# Building a minibinder against a bacterial RES domain, mutation by mutation

The surface this binder covers is a mixed one: a short greasy stretch of helix, flanked by loops that carry several positive charges, a histidine and some prolines. It belongs to a bacterial RES domain-containing protein, and the binder is an 89-residue helical minibinder that lays its second and third helices across it. Both the structures and the outcomes below are computed, with a model scoring each predicted interface, and nothing here was measured.

Target sequence: MAEPLVAYRVFKAKHPPFDGAGAALIGGRWNTRGRPLIYCVRSYAGALLEILVHAQLRRLPGRHRCVVVEVPDDVSVETLDPANLPGWEAEDQRVSRAFGDRWLAEHRSAALLVPSLVARPFEQNVLINPAHRDSTRLRVPPPVSVTWDARLFRSRQPDVG

Starting binder sequence: QDEEEYLEFLIEIFSLYGGSGDDLKEAMRFIEYLTAELSERKERLKKIFNSDNLSEDESEKIEAEMDMIDEAIDNLIFIYYILRKKYNR

In silico complex, binder last:
């Protein structure tokens, strides 16, 4: 039996759990601003890592929650093979944004599997187009609180020998 | 408690912009503009912070300003979400 597609979205507790307003307003690696896009990760640890790479590592992040999204077998999913999109890793995000913008505008699928930049080469992120007609069939249970392990944020001490 | 503060703020915004679709569009465009300005300012601060020419006091001040910008953008994202739900209905 194939495992269902499950994805994790870790987000700041003050925000709505599953909307895409942040990506619409700010953009991301896979979209320019203007359209909602929901960024999820195939693993919970990967979702935490996405937060941590943008945080000051000496400080606990603010309150976060996580939703666990289930994508039914009959909901459309496209997979991007990174070999078919050279340059997607670039810091300027030009190639990846062009691809994501086109995928969003064409309503090709409800979900798009893309490589994870922070967890490459093994892990994927899951992008959800909330404007796709099949997106209403995703199962999104209530969020749960994220607990941060304080050891991730210890201050560096000088070596005083 | 933060939800109560956001609700009161949204009521005030809807009182100013809640009459027509054109008013909601204008509110959303204004939020897009503010967010773009704040994002650009944060990017300039990040470059200064990463320049390694700062005293400890200067570094703390820049981090505090970036935190304030992050909080403002977080609030704008929430307001934008509410307005977008209203406009699309």
């Amino acid at each position: 039996m194939a495992e269902p597609l499950v994805a994790y979205r870790v987000f700041k507790a003050k925000h709505p759990p599953f909307d895409g307003a942040g990506a619409a307003l700010i953009g991301g690696r896979w979209n320019t601003r203007g359209r909602p896009l929901i960024y999820c990760v195939r693993s919970y640890a990967g979702a935490l890592l996405e937060i941590l790479v943008h945080a000051q590592l000496r400080r606990l992040p603010g309150r976060h929650r996580c939703v666990v999204v289930e994508v039914p077998d009959d909901v459309s999913v496209e997979t991007l093979d990174p070999a078919n999109l050279p340059g997607w890793e670039a810091e300027d995000q030009r190639v990846s944004r062009a691809f994501g913008d086109r995928w969003l505008a064409e309503h090709r699928s409800a979900a798009l599997l893309v490589p994870s930049l922070v967890a490459r080469p093994f892990e994927q992120n899951v992008l959800i187009n909330p404007a796709h007609r099949d997106s209403t069939r995703l199962r999104v249970p209530p969020p749960v609180s994220v607990t941060w392990d304080a050891r991730l944020f210890r201050s560096r001490q000088p070596d005083v020998g | 408690q933060d939800e109560e503060e956001y609700l009161e703020f949204l009521i005030e915004i809807f009182s100013l912009y809640g009459g027509s679709g054109d008013d909601l569009k204008e509110a959303m465009r204004f939020i897009e503009y503010l967010t773009a300005e704040l994002s650009e300012r944060k990017e300039r601060l990040k470059k200064i912070f990463n320049s390694d020419n700062l005293s400890e006091d200067e570094s703390e001040k820049i981090e505090a300003e970036m935190d304030m910008i992050d909080e403002a953008i977080d609030n704008l994202i929430f307001i934008y979400y509410i307005l977008r739900k209203k406009y699309n209905r």

On the target, the greasy part is A21, G22, A24, L25 and I26. Around it lie K12, K14, H15, P16 and D19 on one side, and R33, G34, P36, Q56 and R59 in other loops. In the starting binder, I31, E32 and T35 on helix 2 rested against target L25. On helix 3, I77 reached H15, A21, G22 and L25, Y80 also met L25, and Y81 sat against P16 and D19. Salt bridges ran from binder D67 to R59, D74 to K12 and R84 to D19. D74 also made a backbone hydrogen bond to H15.

Each mutant below was built on the current lead, meaning the best design up to that point, and compared with it.

## 1. F49Y

F49 is near the end of helix 2, and in the starting design it had no lasting contact with the target. The mutation adds a hydroxyl group to the ring and changes little else.

With F49Y present, the binder's hold on the target was predicted to stay about the same, so the starting design remained the current lead. Y49 came only lightly near target Q56 and R58. A faint contact at the edge of the interface probably adds too little to matter.

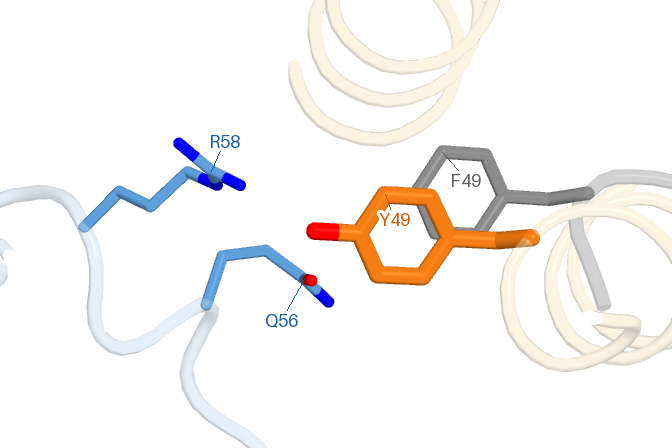
Close-up of F49Y with target residues Q56 and R58; the old side chain is gray, the new one orange and the target's residues blue. Here and below, any dashes link polar atoms that lie close in one sampled model; the text goes by what most predictions agree on, which may be fewer bonds.

## 2. F78M

F78 is on helix 3, facing the loop side of the site, where it made slight contact with target K14 and P16. The mutation swaps a rigid aromatic ring for a slimmer, flexible side chain that is still nonpolar.

Placed in the current lead, F78M was predicted to shift binding favorably, and the mutant became the new lead. M78 now lay against H15. A likely reason is that the flexible methionine fits beside the histidine more easily than the bulky ring did.

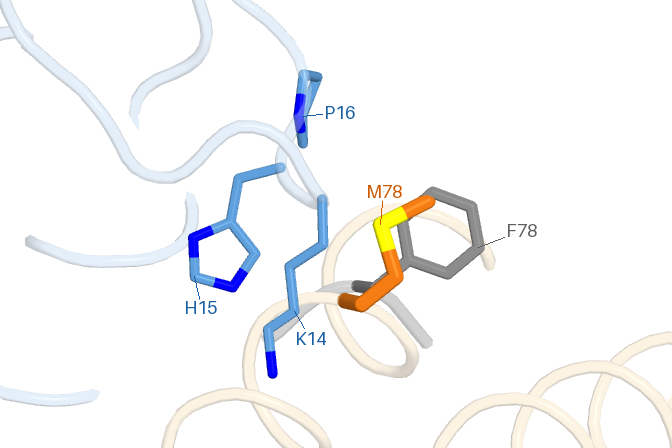
Close-up of F78M with target residues K14, H15 and P16.

## 3. Y80W

Y80, also on helix 3, sat against target L25 in the greasy center of the site. Tryptophan is larger and still aromatic, but lacks tyrosine's hydroxyl.

The interaction made by the Y80W mutant was predicted to lose strength against the current lead, so Y80 stayed. W80 kept L25 and added A21, but binder I31 lost its own contact with L25. The bigger ring may simply have taken up room that the neighboring side chain needed.

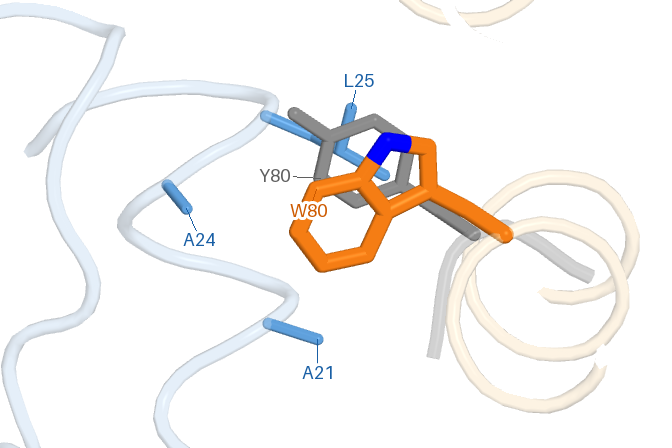
Close-up of Y80W with target residues A21, A24 and L25.

## 4. Y81M

Y81 follows directly on helix 3 and rested against target P16 and D19. Methionine keeps some length and greasiness but gives up both the ring and the hydroxyl.

Following Y81M, the complex was predicted to be less stable, and the mutation was dropped. The contacts alone don't explain this well. M81 still met P16 and D19 and also reached A21, while binder E56 gained a salt bridge with target R156. Against that, I77 lost G22. Losing the broad aromatic face of Y81 is a possible cause, but no more than that.

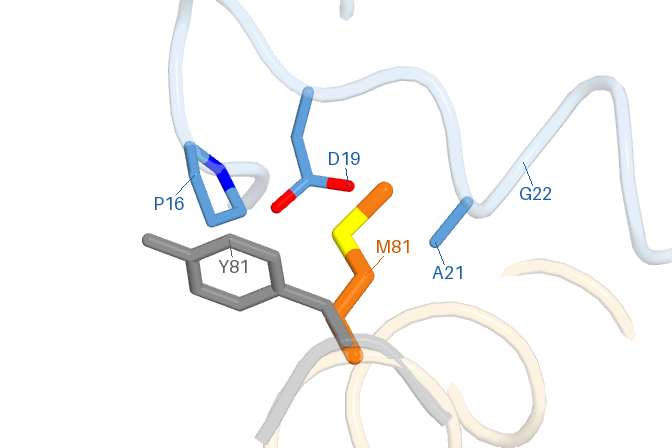
Close-up of Y81M with target residues P16, D19, A21 and G22.

## 5. E63K/R84L

This mutant changed both ends of helix 3. In the current lead, E63 formed a salt bridge with target R58, while R84 formed one with D19 and also lay against P36. The first mutation reverses a charge, and the second replaces a charge with a greasy side chain.

Our model suggested that E63K/R84L hinders recognition of the target, so neither mutation was carried forward. The new side chains were not placed reliably, so their contacts can't be read. Charge offers a plausible reason: K63 would put a positive group where the target is already positive. How much R84L contributed can't be told from this pair.

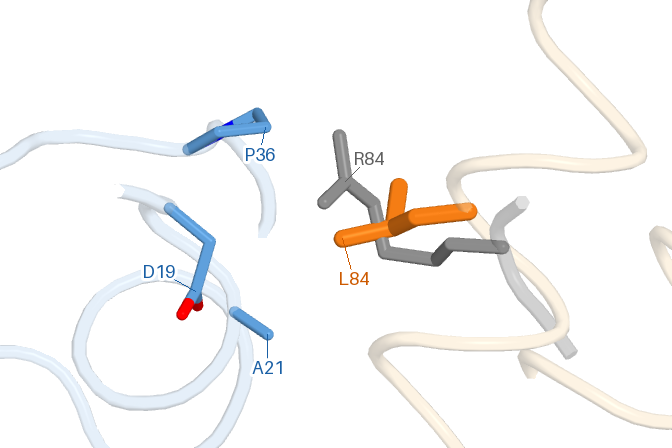
Close-up of R84L with target residues D19, A21 and P36.

## 6. E32M/T35S

Both positions are on helix 2, and both E32 and T35 rested against target L25. The mutations turn an acid into a long nonpolar side chain, and trim threonine to the smaller serine.

Applied to the current lead, E32M/T35S was predicted to favor binding, and the double mutant became the new lead. M32 lay against L25 and R33. S35 stayed beside L25 and its side chain hydrogen-bonded to that residue's backbone. Nearby, I77 regained A21 and Y80 picked up A24, though D74 lost its backbone hydrogen bond to H15. Replacing a charge with a nonpolar side chain next to a leucine probably helped, but the two mutations were not tested apart.

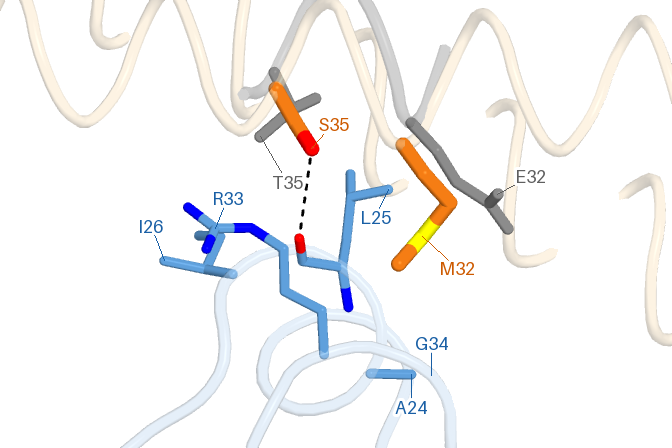
Close-up of E32M and T35S with target residues A24, L25, I26, R33 and G34.

## 7. L76V/I77A/R84Q

All three positions are on helix 3. L76 touched target L25 only lightly, I77 sat in the middle of the greasy patch against H15, A21, G22 and L25, and R84 lay against P36. The mutations shorten the first two side chains and take the charge off the third.

With L76V/I77A/R84Q present, the binder's hold on the target was predicted to loosen by a wide margin, and the current lead was kept. None of the new side chains had a trustworthy position. Cutting I77 down to alanine removes much of the nonpolar surface at the center, which may be the main loss, though the three mutations can't be separated.

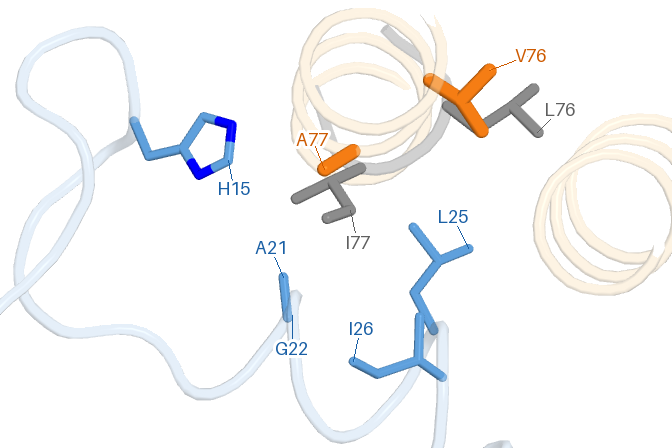
Close-up of I77A and L76V with target residues H15, A21, G22, L25 and I26.

## 8. E3W

E3 is near the start of helix 1, away from the target, and had no lasting contact with it. The mutation puts the largest side chain in place of a charged one.

E3W, placed in the current lead, was predicted to leave binding about where it was, so the lead did not change. W3 did not contact the target either. The backbone hydrogen bond from D74 to H15 returned, without a visible gain. A residue this far from the interface would be expected to have little direct effect.

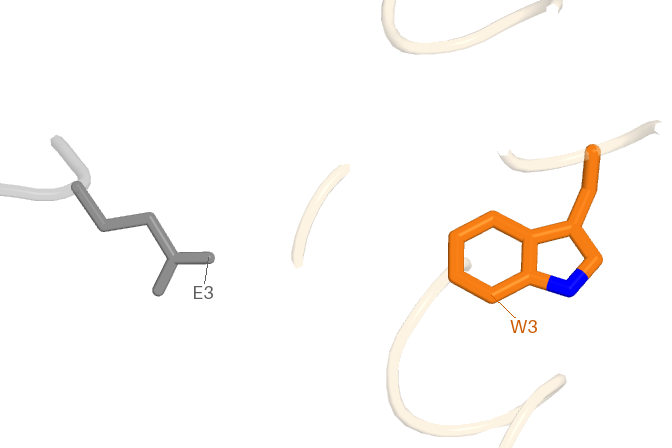
Close-up of E3W, with the old binder laid onto the new pose and no target residue close enough to be drawn.

## 9. E3W/A36I/E63L

Here E3W came back with two further mutations. A36, on helix 2, was a small side chain against target R33. E63, on helix 3, held a salt bridge with R59. The mutations make the first larger and greasier, and exchange the second's charge for a nonpolar side chain.

The interaction made by the E3W/A36I/E63L mutant was predicted to gain strength over the current lead, and all three mutations were carried forward. I36 stayed on R33, and L63 settled against Q56. S35 gained a hydrogen bond to R33, D74 one from its backbone to H15, and Y81 a contact with A21. Since E3W alone made no clear difference, the gain more likely came from A36I, E63L or both. The extra nonpolar surface they bring is a reasonable explanation.

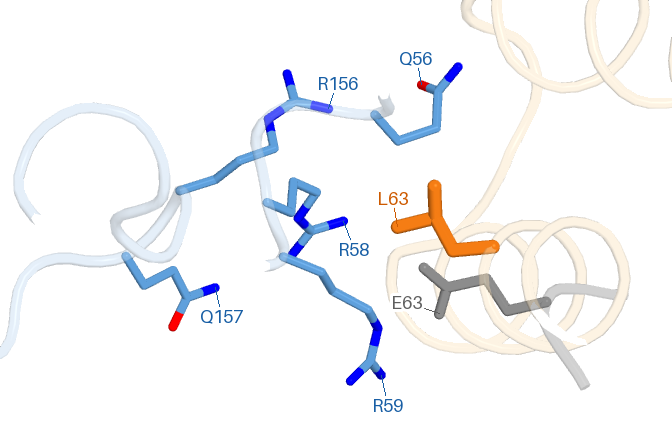
Close-up of E63L with target residues Q56, R58, R59, R156 and Q157.

## 10. I73F/M78Q/Y81H

These three positions run along helix 3. I73 met target I26, M78 sat against H15 and P16, and Y81 lay against P16, D19 and A21. The mutations bring in a larger ring, a polar amide and a smaller, more polar ring.

Following I73F/M78Q/Y81H, the complex was predicted to be much less stable, and the current lead stood. F73 still met I26. Q78 had only loose contact with K14, H15 and P16. H81 kept P16 and gained a hydrogen bond to D19, but lost A21. D74 now bonded to H15 through its side chain instead of its backbone. Polar groups replacing nonpolar or larger aromatic surface may explain the drop, though no single mutation can be blamed.

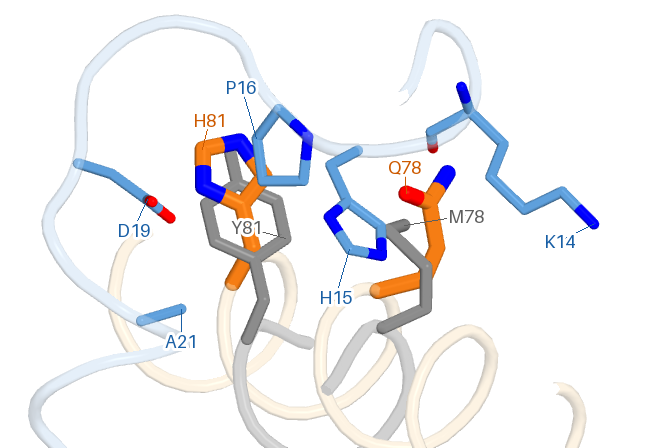
Close-up of Y81H and M78Q with target residues K14, H15, P16, D19 and A21.

## 11. M32I

M32, on helix 2, lay against target L25 and R33. Isoleucine is also nonpolar, but shorter and branched close to the backbone.

Our model suggested that M32I hinders recognition of the target, so M32 stayed. I32 had only weak contact with L25 and R33, and the hydrogen bond from binder S39 to R33 disappeared. The shorter side chain probably can't cover both target residues as well, so greasiness alone does not seem to be enough here.

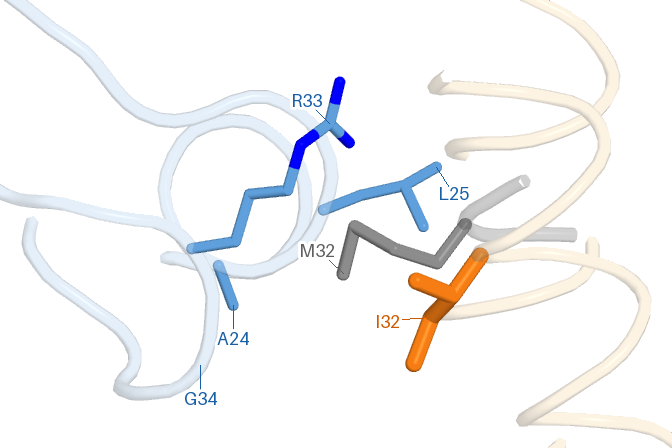
Close-up of M32I with target residues A24, L25, R33 and G34.

## 12. I36E

I36, also on helix 2, rested against target R33. Glutamate brings a negative charge to a positive neighbor, which looks attractive on paper.

Applied to the current lead, I36E was predicted to disfavor binding, and I36 was kept. E36 still lay against R33, but no salt bridge was seen. Y80 lost A24 and Y81 lost A21. The nonpolar surface of isoleucine seems to be worth more here than the opposite charge.

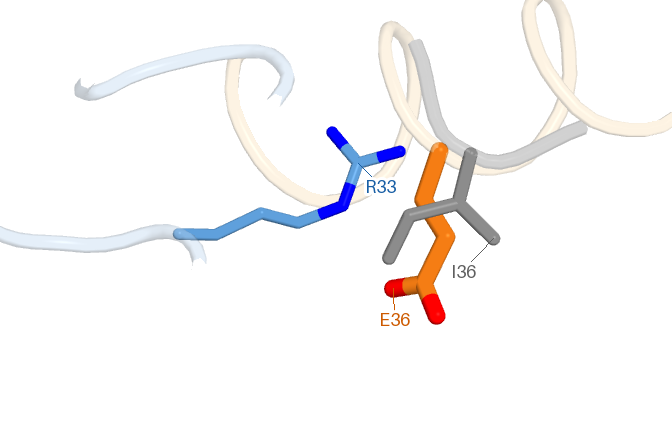
Close-up of I36E with target residue R33.

## 13. D70E/R84M

Both positions are on helix 3. D70 had no lasting contact with the target, and R84 lay against P36. The first mutation keeps the negative charge but lengthens the side chain, while the second replaces a charge with a flexible nonpolar group.

With D70E/R84M present, the binder's hold on the target was predicted to tighten, and the double mutant became the new lead. E70 formed a salt bridge with K12, and M84 rested against both A21 and P36. The longer acid can reach a lysine that D70 did not, and methionine suits nonpolar neighbors. Either or both could account for the gain.

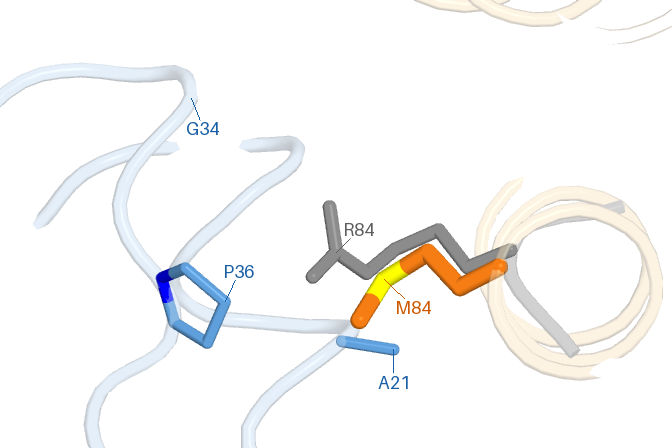
Close-up of R84M with target residues A21, G34 and P36.

## 14. I36Q/L63K

I36 again lay against target R33 from helix 2, and L63, on helix 3, lightly touched Q56 and R59. The mutations make the first polar and the second positively charged.

I36Q/L63K, placed in the current lead, was predicted to shift binding strongly in the unfavorable direction, so the lead was unchanged. Q36 still met R33, K63 had no steady contact, and S39 lost its hydrogen bond to R33. A lysine near R59 probably meets repulsion between like charges, but the share due to each mutation is unknown.

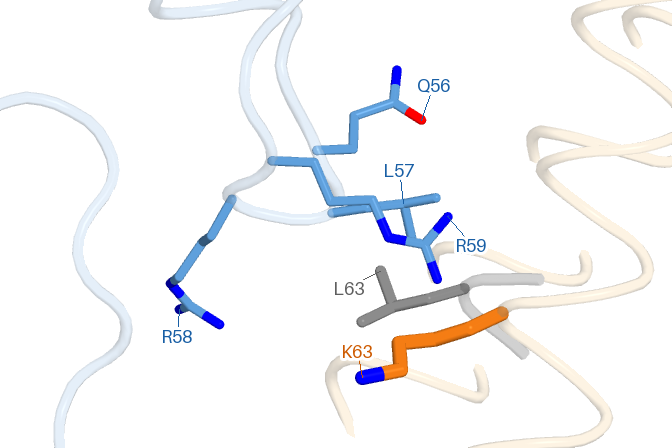
Close-up of L63K with target residues Q56, L57, R58 and R59.

## 15. G21V/S39M

G21, at the start of helix 2, had no lasting contact with the target. S39, further along that helix, hydrogen-bonded to target R33. The mutations add bulk at the first position and replace a small polar group with a long nonpolar one at the second.

The interaction made by the G21V/S39M mutant was predicted to keep about the strength of the current lead, which stayed in place. V21 touched nothing on the target, while M39 gave up R33 and lay against I26. A polar contact was exchanged for a nonpolar one, and the two may roughly balance.

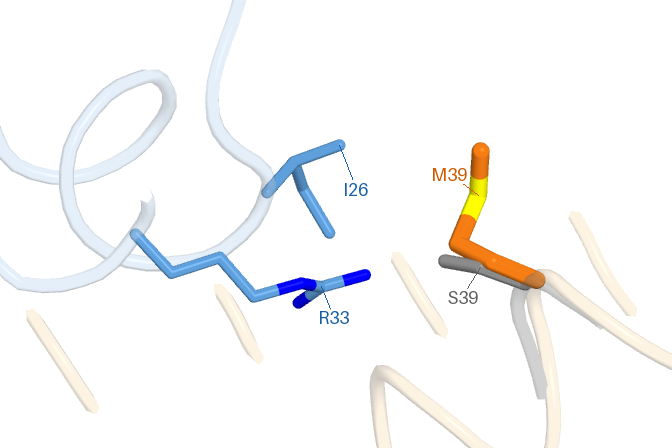
Close-up of S39M with target residues I26 and R33.

## 16. I79Q/Y87K

I79 and Y87 are on helix 3, but neither had a lasting contact with the target. Both mutations replace a largely nonpolar side chain with a polar or charged one.

Following I79Q/Y87K, the complex was predicted to be about equally stable, and the lead was kept. Q79 and K87 did not contact the target either, which fits the lack of change.

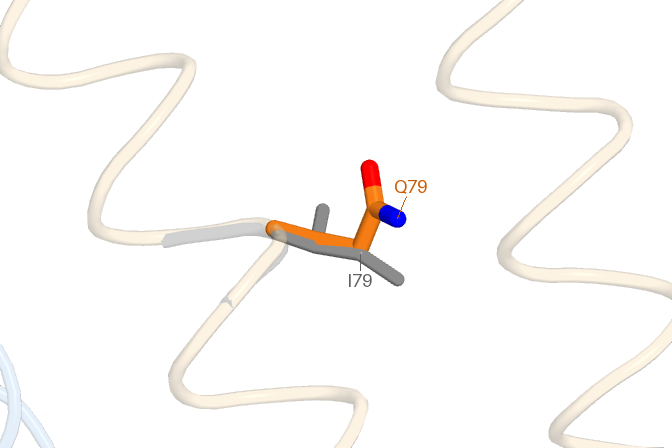
Close-up of I79Q, with no target residue close enough to be drawn.

## 17. G21V/F49Y

This mutant paired two helix 2 mutations seen earlier in other settings. Neither G21 nor F49 had a lasting contact with the target in the current lead.

Our model suggested that G21V/F49Y makes little difference to recognition of the target, so the lead did not change. V21 and Y49 were both without steady contacts, and there was no new interaction that might have moved the result.

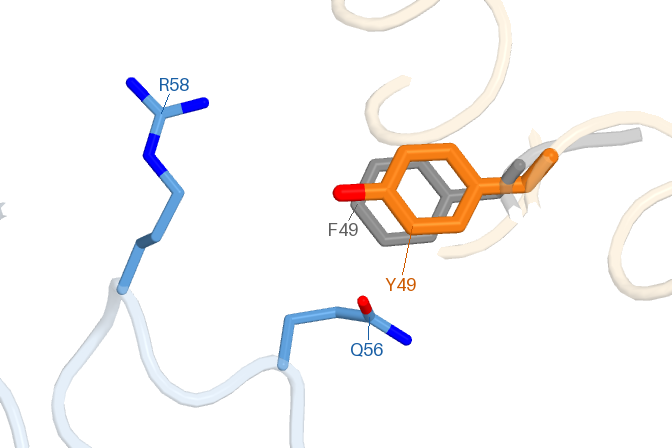
Close-up of F49Y with target residues Q56 and R58.

## 18. F49Y

Here F49Y was tried alone on the current lead, where F49 still had no lasting contact with the target.

Applied to the current lead, F49Y was predicted to be roughly binding-neutral, and it was not carried forward. Y49 now lay against target L57, while D74 lost a salt bridge with K14. The gain and the loss may offset each other.

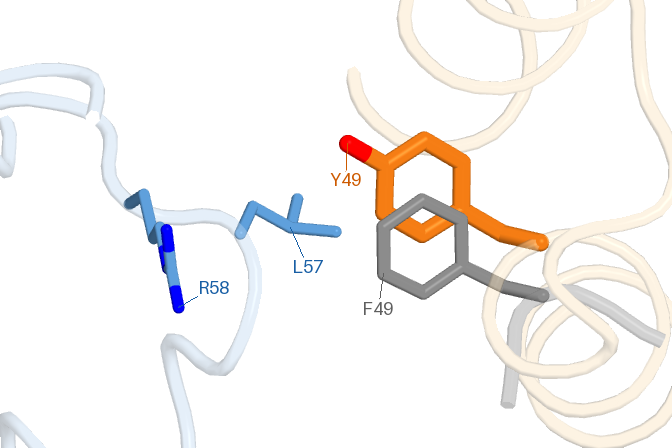
Close-up of F49Y with target residues L57 and R58.

## The best design

The best design was the D70E/R84M mutant. Relative to the start it carries E3W, E32M, T35S, A36I, E63L, D70E, F78M and R84M, and it was predicted to bind far better than the starting design.

Best binder sequence: QDWEEYLEFLIEIFSLYGGSGDDLKEAMRFIMYLSIELSERKERLKKIFNSDNLSEDESEKILAEMDMIEEAIDNLIMIYYILMKKYNR

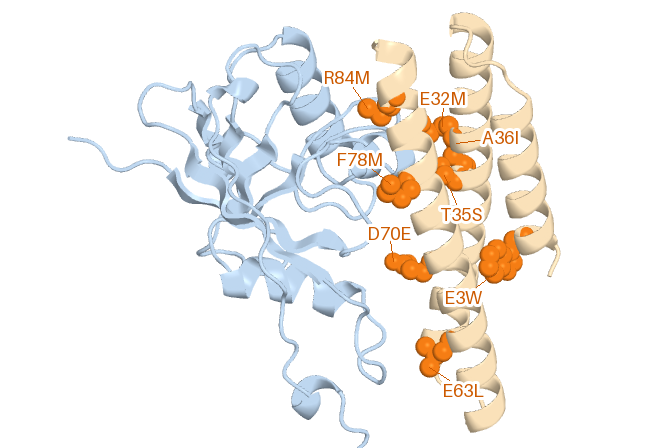
The whole final complex, with the target in pale blue, the binder in pale orange and the side chains that differ from the start as orange spheres.

## What this target wants from a binder

The predictions favor a nonpolar core on helices 2 and 3, set against target A21, A24, L25 and I26. Position 32 wants a long, flexible nonpolar side chain: methionine arrived in a winning pair, and isoleucine in its place was worse. Position 36 wants isoleucine, since glutamate alone was worse despite facing R33, and glutamine was part of a much weaker pair. I77 is best left large, although its change to alanine was only tried alongside others.

Aromatic residues should stay as they are at 80 and 81. Tryptophan was worse at 80, methionine was worse at 81, and histidine at 81 belonged to a poor triple mutant. At 78, methionine beat phenylalanine on its own, and glutamine appeared only in that same triple. Methionine at 84 looks good beside A21 and P36, but it was credited together with D70E.

Charge matters around the rim. The target's K12, K14 and R59 suit acids on the binder, as with E70, D74 and D67, though D67 and D74 were never varied. Lysine at 63 is best avoided: it appeared in two losing pairs, close to target arginines, while leucine there was part of a winning set.

Small polar residues at 35 and 39 can hydrogen-bond to R33, yet S39M made little difference, so that bond at 39 seems replaceable. Mutations at 3, 21, 49, 79 and 87 barely moved the predictions, which makes those positions poor places to look for affinity and freer ones to adjust for other reasons.